The target is a DUF1573 domain-containing protein from Sphingobacterium: MKFLVLVVATFFLFSCVQNSQKSEADTIQNINTQSNAEIQFDKEKVDFGIIPQDTLVTALYQIKNIGSDTLKITDIQPDCSCTSFYVSKFKIAPNDTASVKLNINTFHKHGNIEQYTVLVTNTKKKFYSLKNTAIVN

The starting binder is a nanobody (VHH): QVQLQESGGGLVQAGGSLRLSCAASAASEPPILMGWYRQAPGKERAAAAAATPNGKTWAADSVKGRFTISRDNAKNTVYLQMNSLKPEDTAVYYCAALPPSFASDFYWGQGTQVTVSS

Co-folded model of the target and the binder:
Amino acid sequence: MKFLVLVVATFFLFSCVQNSQKSEADTIQNINTQSNAEIQFDKEKVDFGIIPQDTLVTALYQIKNIGSDTLKITDIQPDCSCTSFYVSKFKIAPNDTASVKLNINTFHKHGNIEQYTVLVTNTKKKFYSLKNTAIVN
Amino acid sequence: QVQLQESGGGLVQAGGSLRLSCAASAASEPPILMGWYRQAPGKERAAAAAATPNGKTWAADSVKGRFTISRDNAKNTVYLQMNSLKPEDTAVYYCAALPPSFASDFYWGQGTQVTVSS
Repeated sequence: MKFLVLVVATFFLFSCVQNSQKSEADTIQNINTQSNAEIQFDKEKVDFGIIPQDTLVTALYQIKNIGSDTLKITDIQPDCSCTSFYVSKFKIAPNDTASVKLNINTFHKHGNIEQYTVLVTNTKKKFYSLKNTAIVN
Repeated sequence: QVQLQESGGGLVQAGGSLRLSCAASAASEPPILMGWYRQAPGKERAAAAAATPNGKTWAADSVKGRFTISRDNAKNTVYLQMNSLKPEDTAVYYCAALPPSFASDFYWGQGTQVTVSS
């Protein structure tokens, strides 16, 4: 299991580099500021129910591009440092799918928790929220 | 259900400044994202700036460095400071709030007109 944690850390560093490259690409491609990409989620919320403290829980979301342009995930913003993420691909062709995995650490948490992650995209709506809930004993 | 009240729009000359504000009411919990969308004549509504509760902000490339968004969580209010305004910033500006329950549609304000004359 410790190797999976290291892989998550490596993914985080890759995500930071990805964001830098995206900023440069956005500057170059300002002619097409809107797209016909459209996102569909398999779910927008995960409830873990009652879970113990000091555990790592994982929410898995599947997304599909149901639009006619490439769907791009341009940023992912968890609401706390307790949450790391992995995205299987940041550019999703029409009718293709991708996964978003959120790993939530309940260390030093107690009671009701609500964790939110904002996805930033190239769709007309642009922002989407993924909600994760639990009761930590 | 969240109700949004915008203020601060108006007419200004190019190079000038405006400050928009939007207060959210009737919310039992703060929205997880508040921001501003704008709709220029003949164009679709597009995101201009947004702020999350954790202090992160986002701004469209066309307004970066000129628009600054800030959020007062105690008042459930978001502010958009618009500096160095250009005629292409002319639009109806809509406050938007994403509710905490899950990724449903935004709540929208009624819109406030911003007109930048040359």

The site lies mainly on target strands bearing Tyr116, Phe127, Tyr128 and Ser129, and on the loop from Lys124 to Lys126. Binder residues Leu33, Tyr37, Ala50, Trp58 and Phe106 surround target Phe127, while the binder's CDR3 loop runs past Lys125, Tyr128 and Ser129. Each chain has a Glu44, and numbering is sequential, without an antibody scheme. Every structure and outcome here is computed, and none is measured.

What does S104N, in CDR3, do to the starting design? It scores above the start and is carried forward. Binder Ser104 offers only a backbone hydrogen bond to target Lys125. Asn104 keeps it, adds hydrogen bonds to target Glu44 and Ser129, including the latter's backbone, and packs against Tyr128 and Ser129. The longer amide, both donor and acceptor, probably reaches partners that serine cannot.

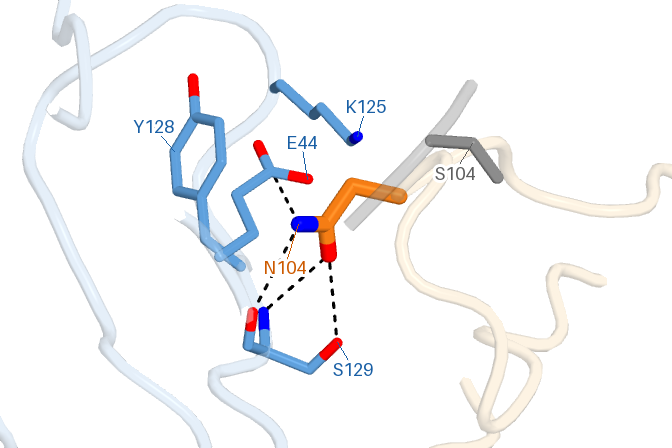
S104N is shown with the old side chain in gray, the new one in orange, and target Glu44, Lys125, Tyr128 and Ser129 in blue. Here and below, any dashes link polar atoms that lie close in one sampled model; some don't hold up in repeat predictions, and the text doesn't count them.

How does N54G/L98Q, spanning CDR2 and CDR3, compare? The pair scores below the best design so far and is dropped. Binder position 54 remains marginal, while Gln98 hydrogen-bonds to the backbone of target Ser129, which Leu98 only grazes. However, the pose shifts: new packing forms on target Tyr116 and Phe127, but binder Pro100 leaves Tyr116 and binder Lys56 loses a salt bridge to target Asp75. Neither change can be blamed separately.

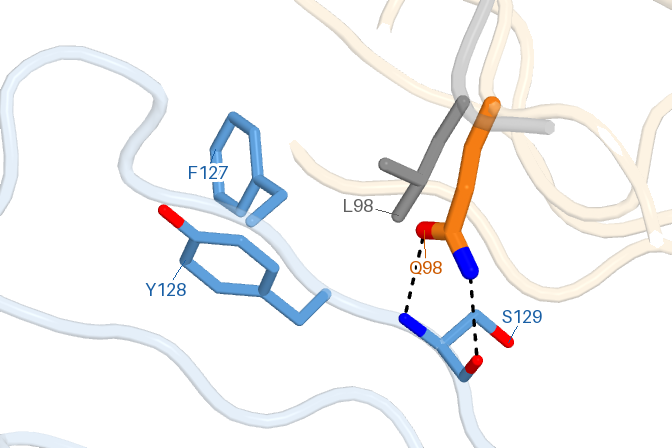
L98Q is shown near target Phe127, Tyr128 and Ser129, with the old binder laid onto the new pose.

What happens with N104D? The calculation strongly disfavors it, so Asn104 stays. Binder Asp104 retains only the backbone hydrogen bond to target Lys125, losing the contacts with Glu44, Tyr128 and Ser129. Aspartate has nearly the same shape as asparagine, but its side chain cannot donate a hydrogen bond, and its charge is probably unwelcome near target Glu44.

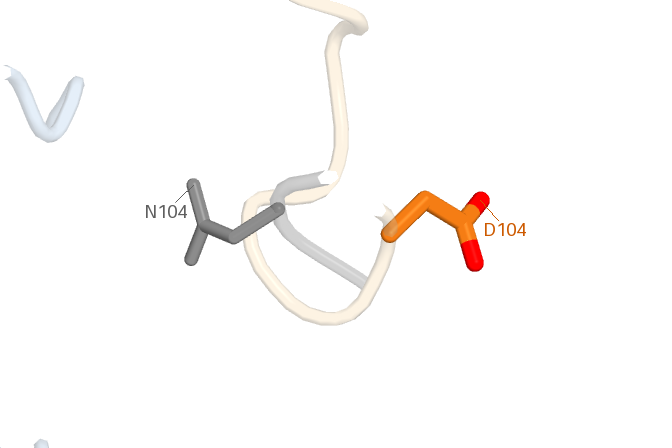
N104D is shown with the old binder laid onto the new pose and no target residue close enough to draw.

And P99A/F106D, both in CDR3? This design scores below the best so far and is set aside. Binder Ala99 brushes target Lys125, where proline has no steady contact, and Asp106 replaces phenylalanine's packing on that lysine with a salt bridge. The pose moves, and binder Asn104 loses its hold on target Glu44, Lys125 and Tyr128. That loss may outweigh the new charge pair, though this step cannot separate the two changes.

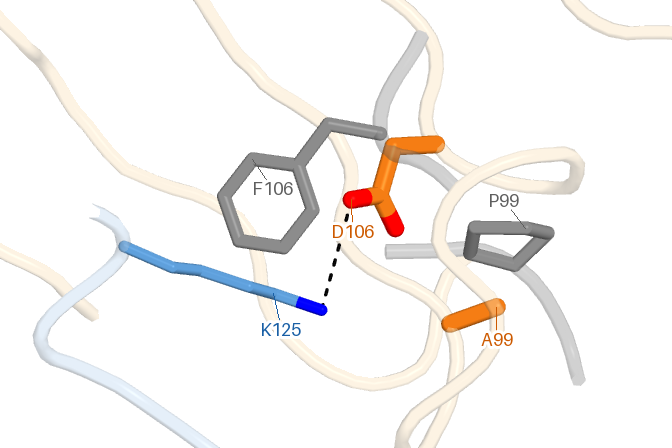
P99A/F106D is shown beside target Lys125, with the old binder laid onto the new pose.

Does K56R, in CDR2, make a difference? The score is about level, and lysine remains. Either binder residue forms a salt bridge with target Asp75 and packs on Gln77, so the two long, positive side chains appear interchangeable here.

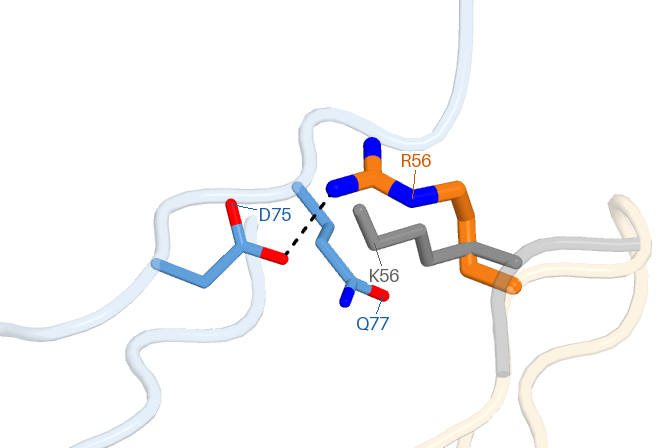
K56R is shown with target Asp75 and Gln77.

Where does A103L, in CDR3, leave the design? It scores about the same and is not adopted. Binder Leu103 packs against target Glu44, which alanine hardly reaches, while the salt bridge from binder Lys56 to target Asp75 disappears. The gain and loss may offset each other, or both may matter little.

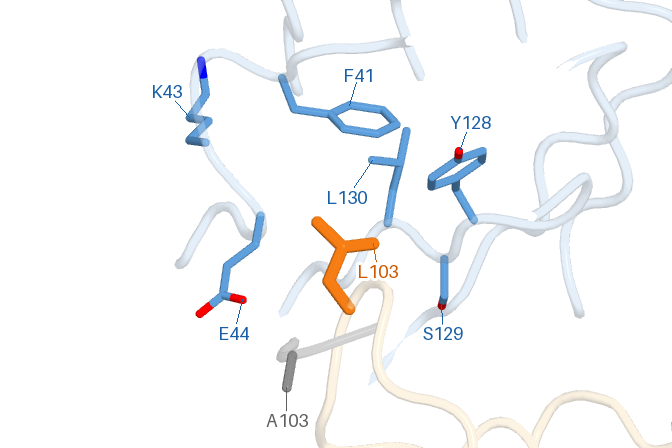
A103L is shown among target Phe41, Lys43, Glu44, Tyr128, Ser129 and Leu130.

What about N54R, in CDR2? The calculation has no clear preference, so Asn54 stays. Binder Asn54 skims target Pro78 and Asp79, whereas arginine packs on Asp79 and hydrogen-bonds to its backbone. Binder Trp58 also trades target Lys126 for Asp75 and Gln77. Contacts at this edge may be worth little, perhaps because water competes for them.

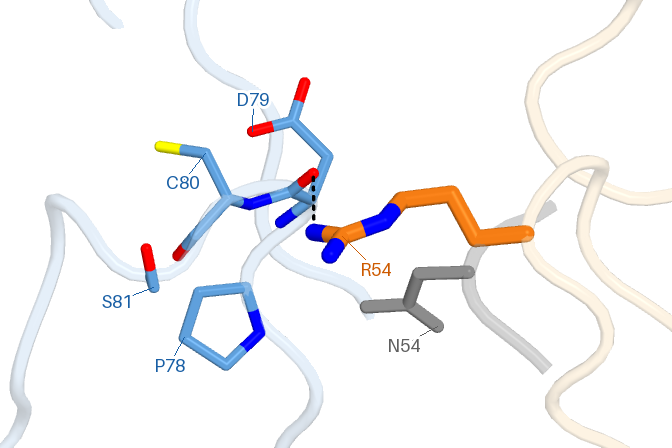
N54R is shown near target Pro78, Asp79, Cys80 and Ser81.

How does E29H, in CDR1, fare? It roughly ties with the best design so far and is not kept. Binder Glu29 sits near the like charge of target Glu114. Histidine removes that pairing but finds no steady partner, and binder Trp58 makes the same trade as in the previous step. The repulsion seems to cost little.

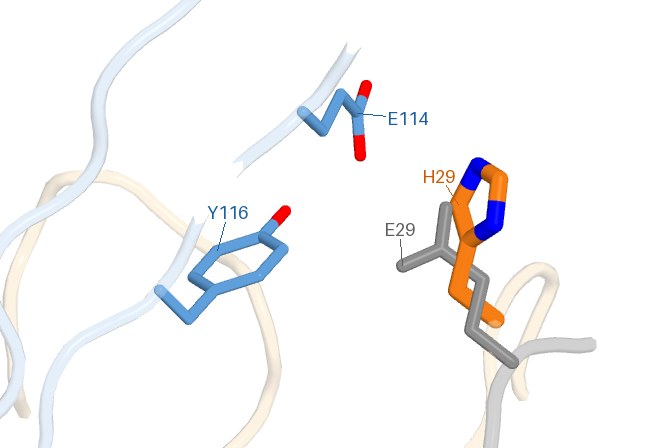
E29H is shown with target Glu114 and Tyr116.

What follows from F102G, in CDR3? The calculation favors it, and Gly102 joins Asn104 in the best design so far. Binder Phe102 has no steady target contact, and glycine only grazes target Glu44 and Ser129, so the contacts do not explain the gain. Removing a bulky, unused ring may help the loop settle.

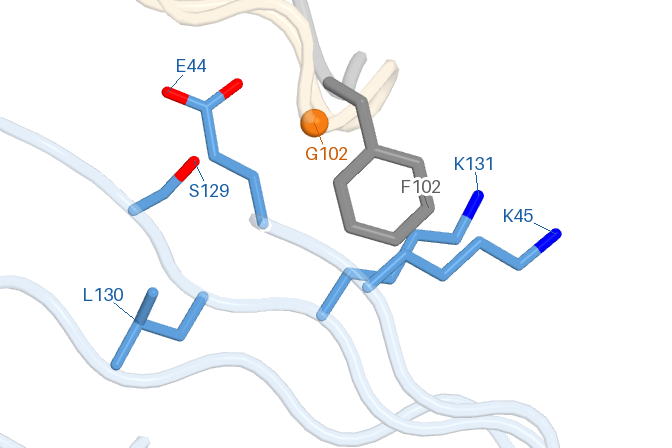
F102G is shown near target Glu44, Lys45, Ser129, Leu130 and Lys131.

What does E29Y do on this background? The score hardly moves, and Glu29 stays. Binder Tyr29 removes the like-charge pairing with target Glu114 but makes only glancing contact with it. Together with the histidine result, this suggests that position 29 contributes little.

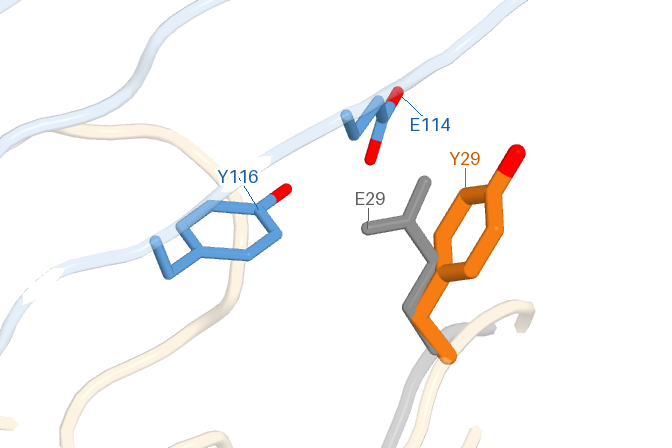
E29Y is shown with target Glu114 and Tyr116.

How does F106D perform by itself? It scores below the best design so far, which keeps Phe106. The binder's ring packs on both target Lys125 and Phe127, and aspartate exchanges that for a salt bridge to Lys125. With the change isolated, the likely lesson is that covering the lysine's hydrocarbon stem and the neighboring ring is worth more than pairing with its charge.

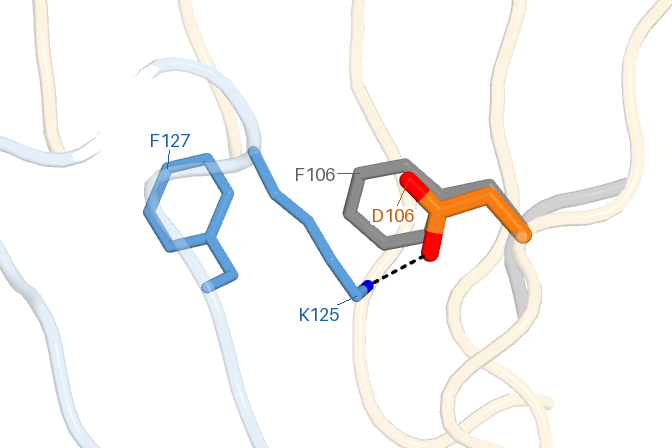
F106D is shown with target Lys125 and Phe127.

What comes of G102P/A103L? The pair scores above the best design so far, and both changes are carried forward. Binder Pro102 has no steady contact, giving up glycine's light ones, but Leu103 packs on target Glu44, Tyr116 and Lys131, where alanine only brushes Glu44. Leucine made no clear difference next to Phe102, so proline may shape the loop to present it better. That is an inference, since G102P is not tried alone.

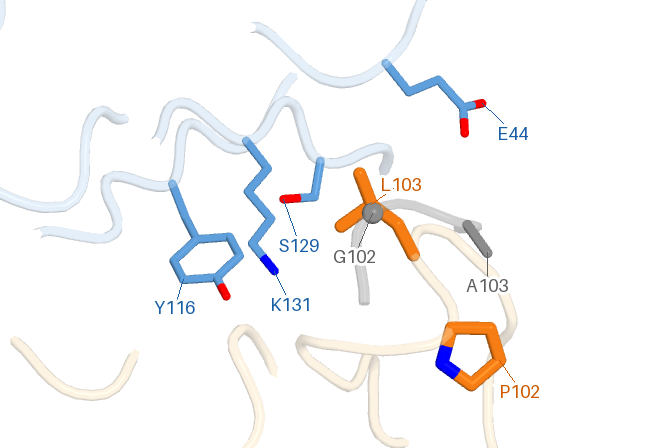
G102P/A103L is shown with target Glu44, Tyr116, Ser129 and Lys131.

How is L98H/F106W, also in CDR3, judged? It is strongly disfavored by the calculation and discarded. Binder His98 hydrogen-bonds to and packs on target Ser129, which leucine scarcely meets. Trp106 keeps the packing on target Phe127 but loses Lys125, while binder Leu33 gains contact with target Val118. A poor fit for the larger ring or a cost of enclosing polar histidine could be responsible, and the pair does not show which.

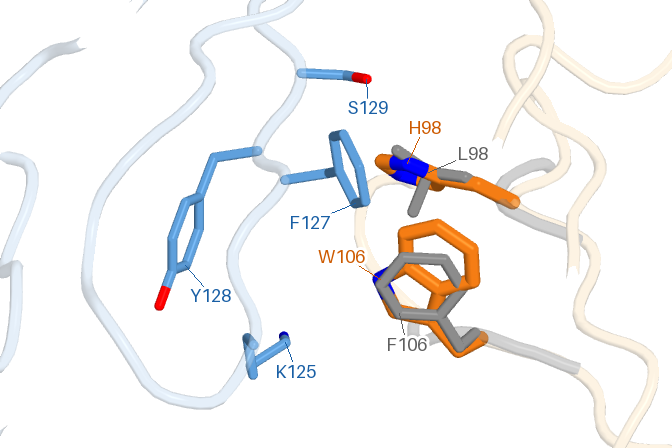
L98H/F106W is shown with target Lys125, Phe127, Tyr128 and Ser129.

What is the effect of L33F, in CDR1? The design scores far below the best so far, and Leu33 stays. Binder Phe33 packs on target Phe127 just as leucine does, but binder Phe106 loses its contact with that same ring. The bulkier side chain probably crowds the cluster around Phe127.

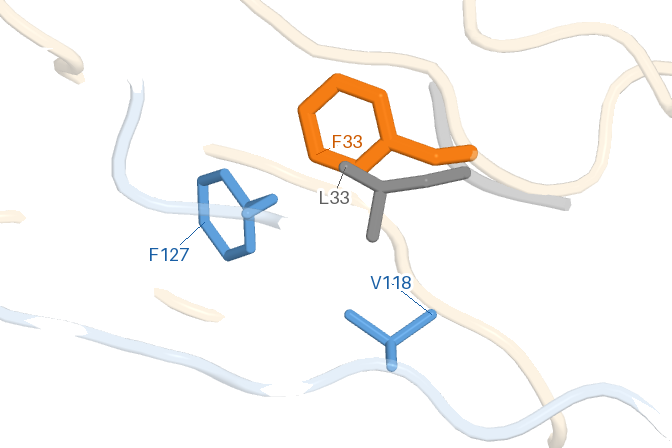
L33F is shown with target Val118 and Phe127.

What does the calculation make of L33Y/L98W? It disfavors the pair heavily, and neither change is kept. Beforehand, binder Leu33 packs on target Phe127 and Leu98 lightly touches Tyr128 and Ser129. Afterwards no reliable pose emerges, so new contacts cannot be assigned. Crowding by two large rings would fit the L33F result, but their separate effects are unknown.

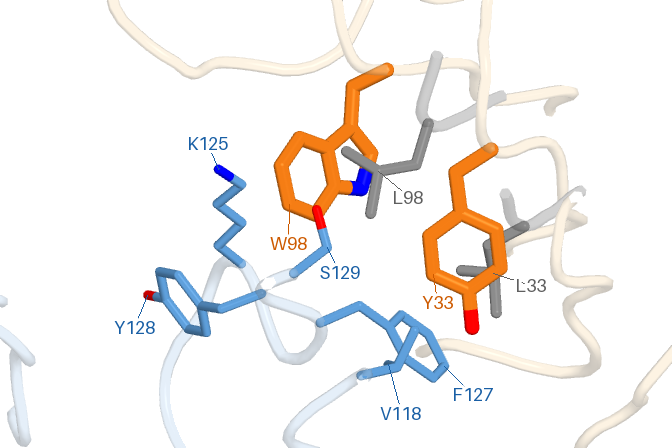
L33Y/L98W is shown with target Val118, Lys125, Phe127, Tyr128 and Ser129.

The best design overall carries F102P/A103L/S104N relative to the start and scores far above it, with a confidently predicted interface: QVQLQESGGGLVQAGGSLRLSCAASAASEPPILMGWYRQAPGKERAAAAAATPNGKTWAADSVKGRFTISRDNAKNTVYLQMNSLKPEDTAVYYCAALPPSPLNDFYWGQGTQVTVSS

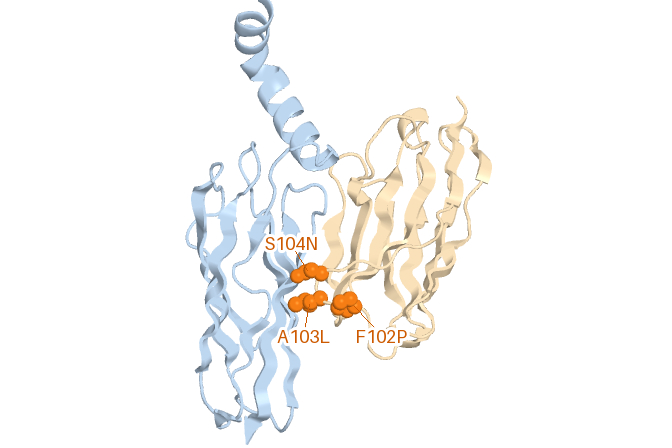
The final complex is shown with the target in pale blue, the binder in pale orange, and the side chains that differ from the start as orange spheres.

The predictions favor a closely fitted, largely nonpolar cradle for target Phe127, built from binder Leu33, Tyr37, Ala50, Trp58 and Phe106. Position 33 suits leucine better than a ring, and position 106 suits a phenylalanine that also covers target Lys125. Beside this cluster, binder position 104 wants a neutral amide that can hydrogen-bond to target Glu44 and Ser129. Proline at 102 and leucine at 103 are favored as a pair, with the leucine reaching target Glu44, Tyr116 and Lys131.

The changes tried singly at binder positions 29, 54 and 56 make little predicted difference. The calculations argue against acidic residues at 104 or 106, an aromatic at 33, and the original phenylalanine at 102. Leucine is the cautious choice at 98, although its replacements all fare poorly only in the company of another change. Against this target, an added hydrogen bond or salt bridge is unlikely to improve predicted binding if it costs the packing around Phe127 or the contacts of binder Asn104.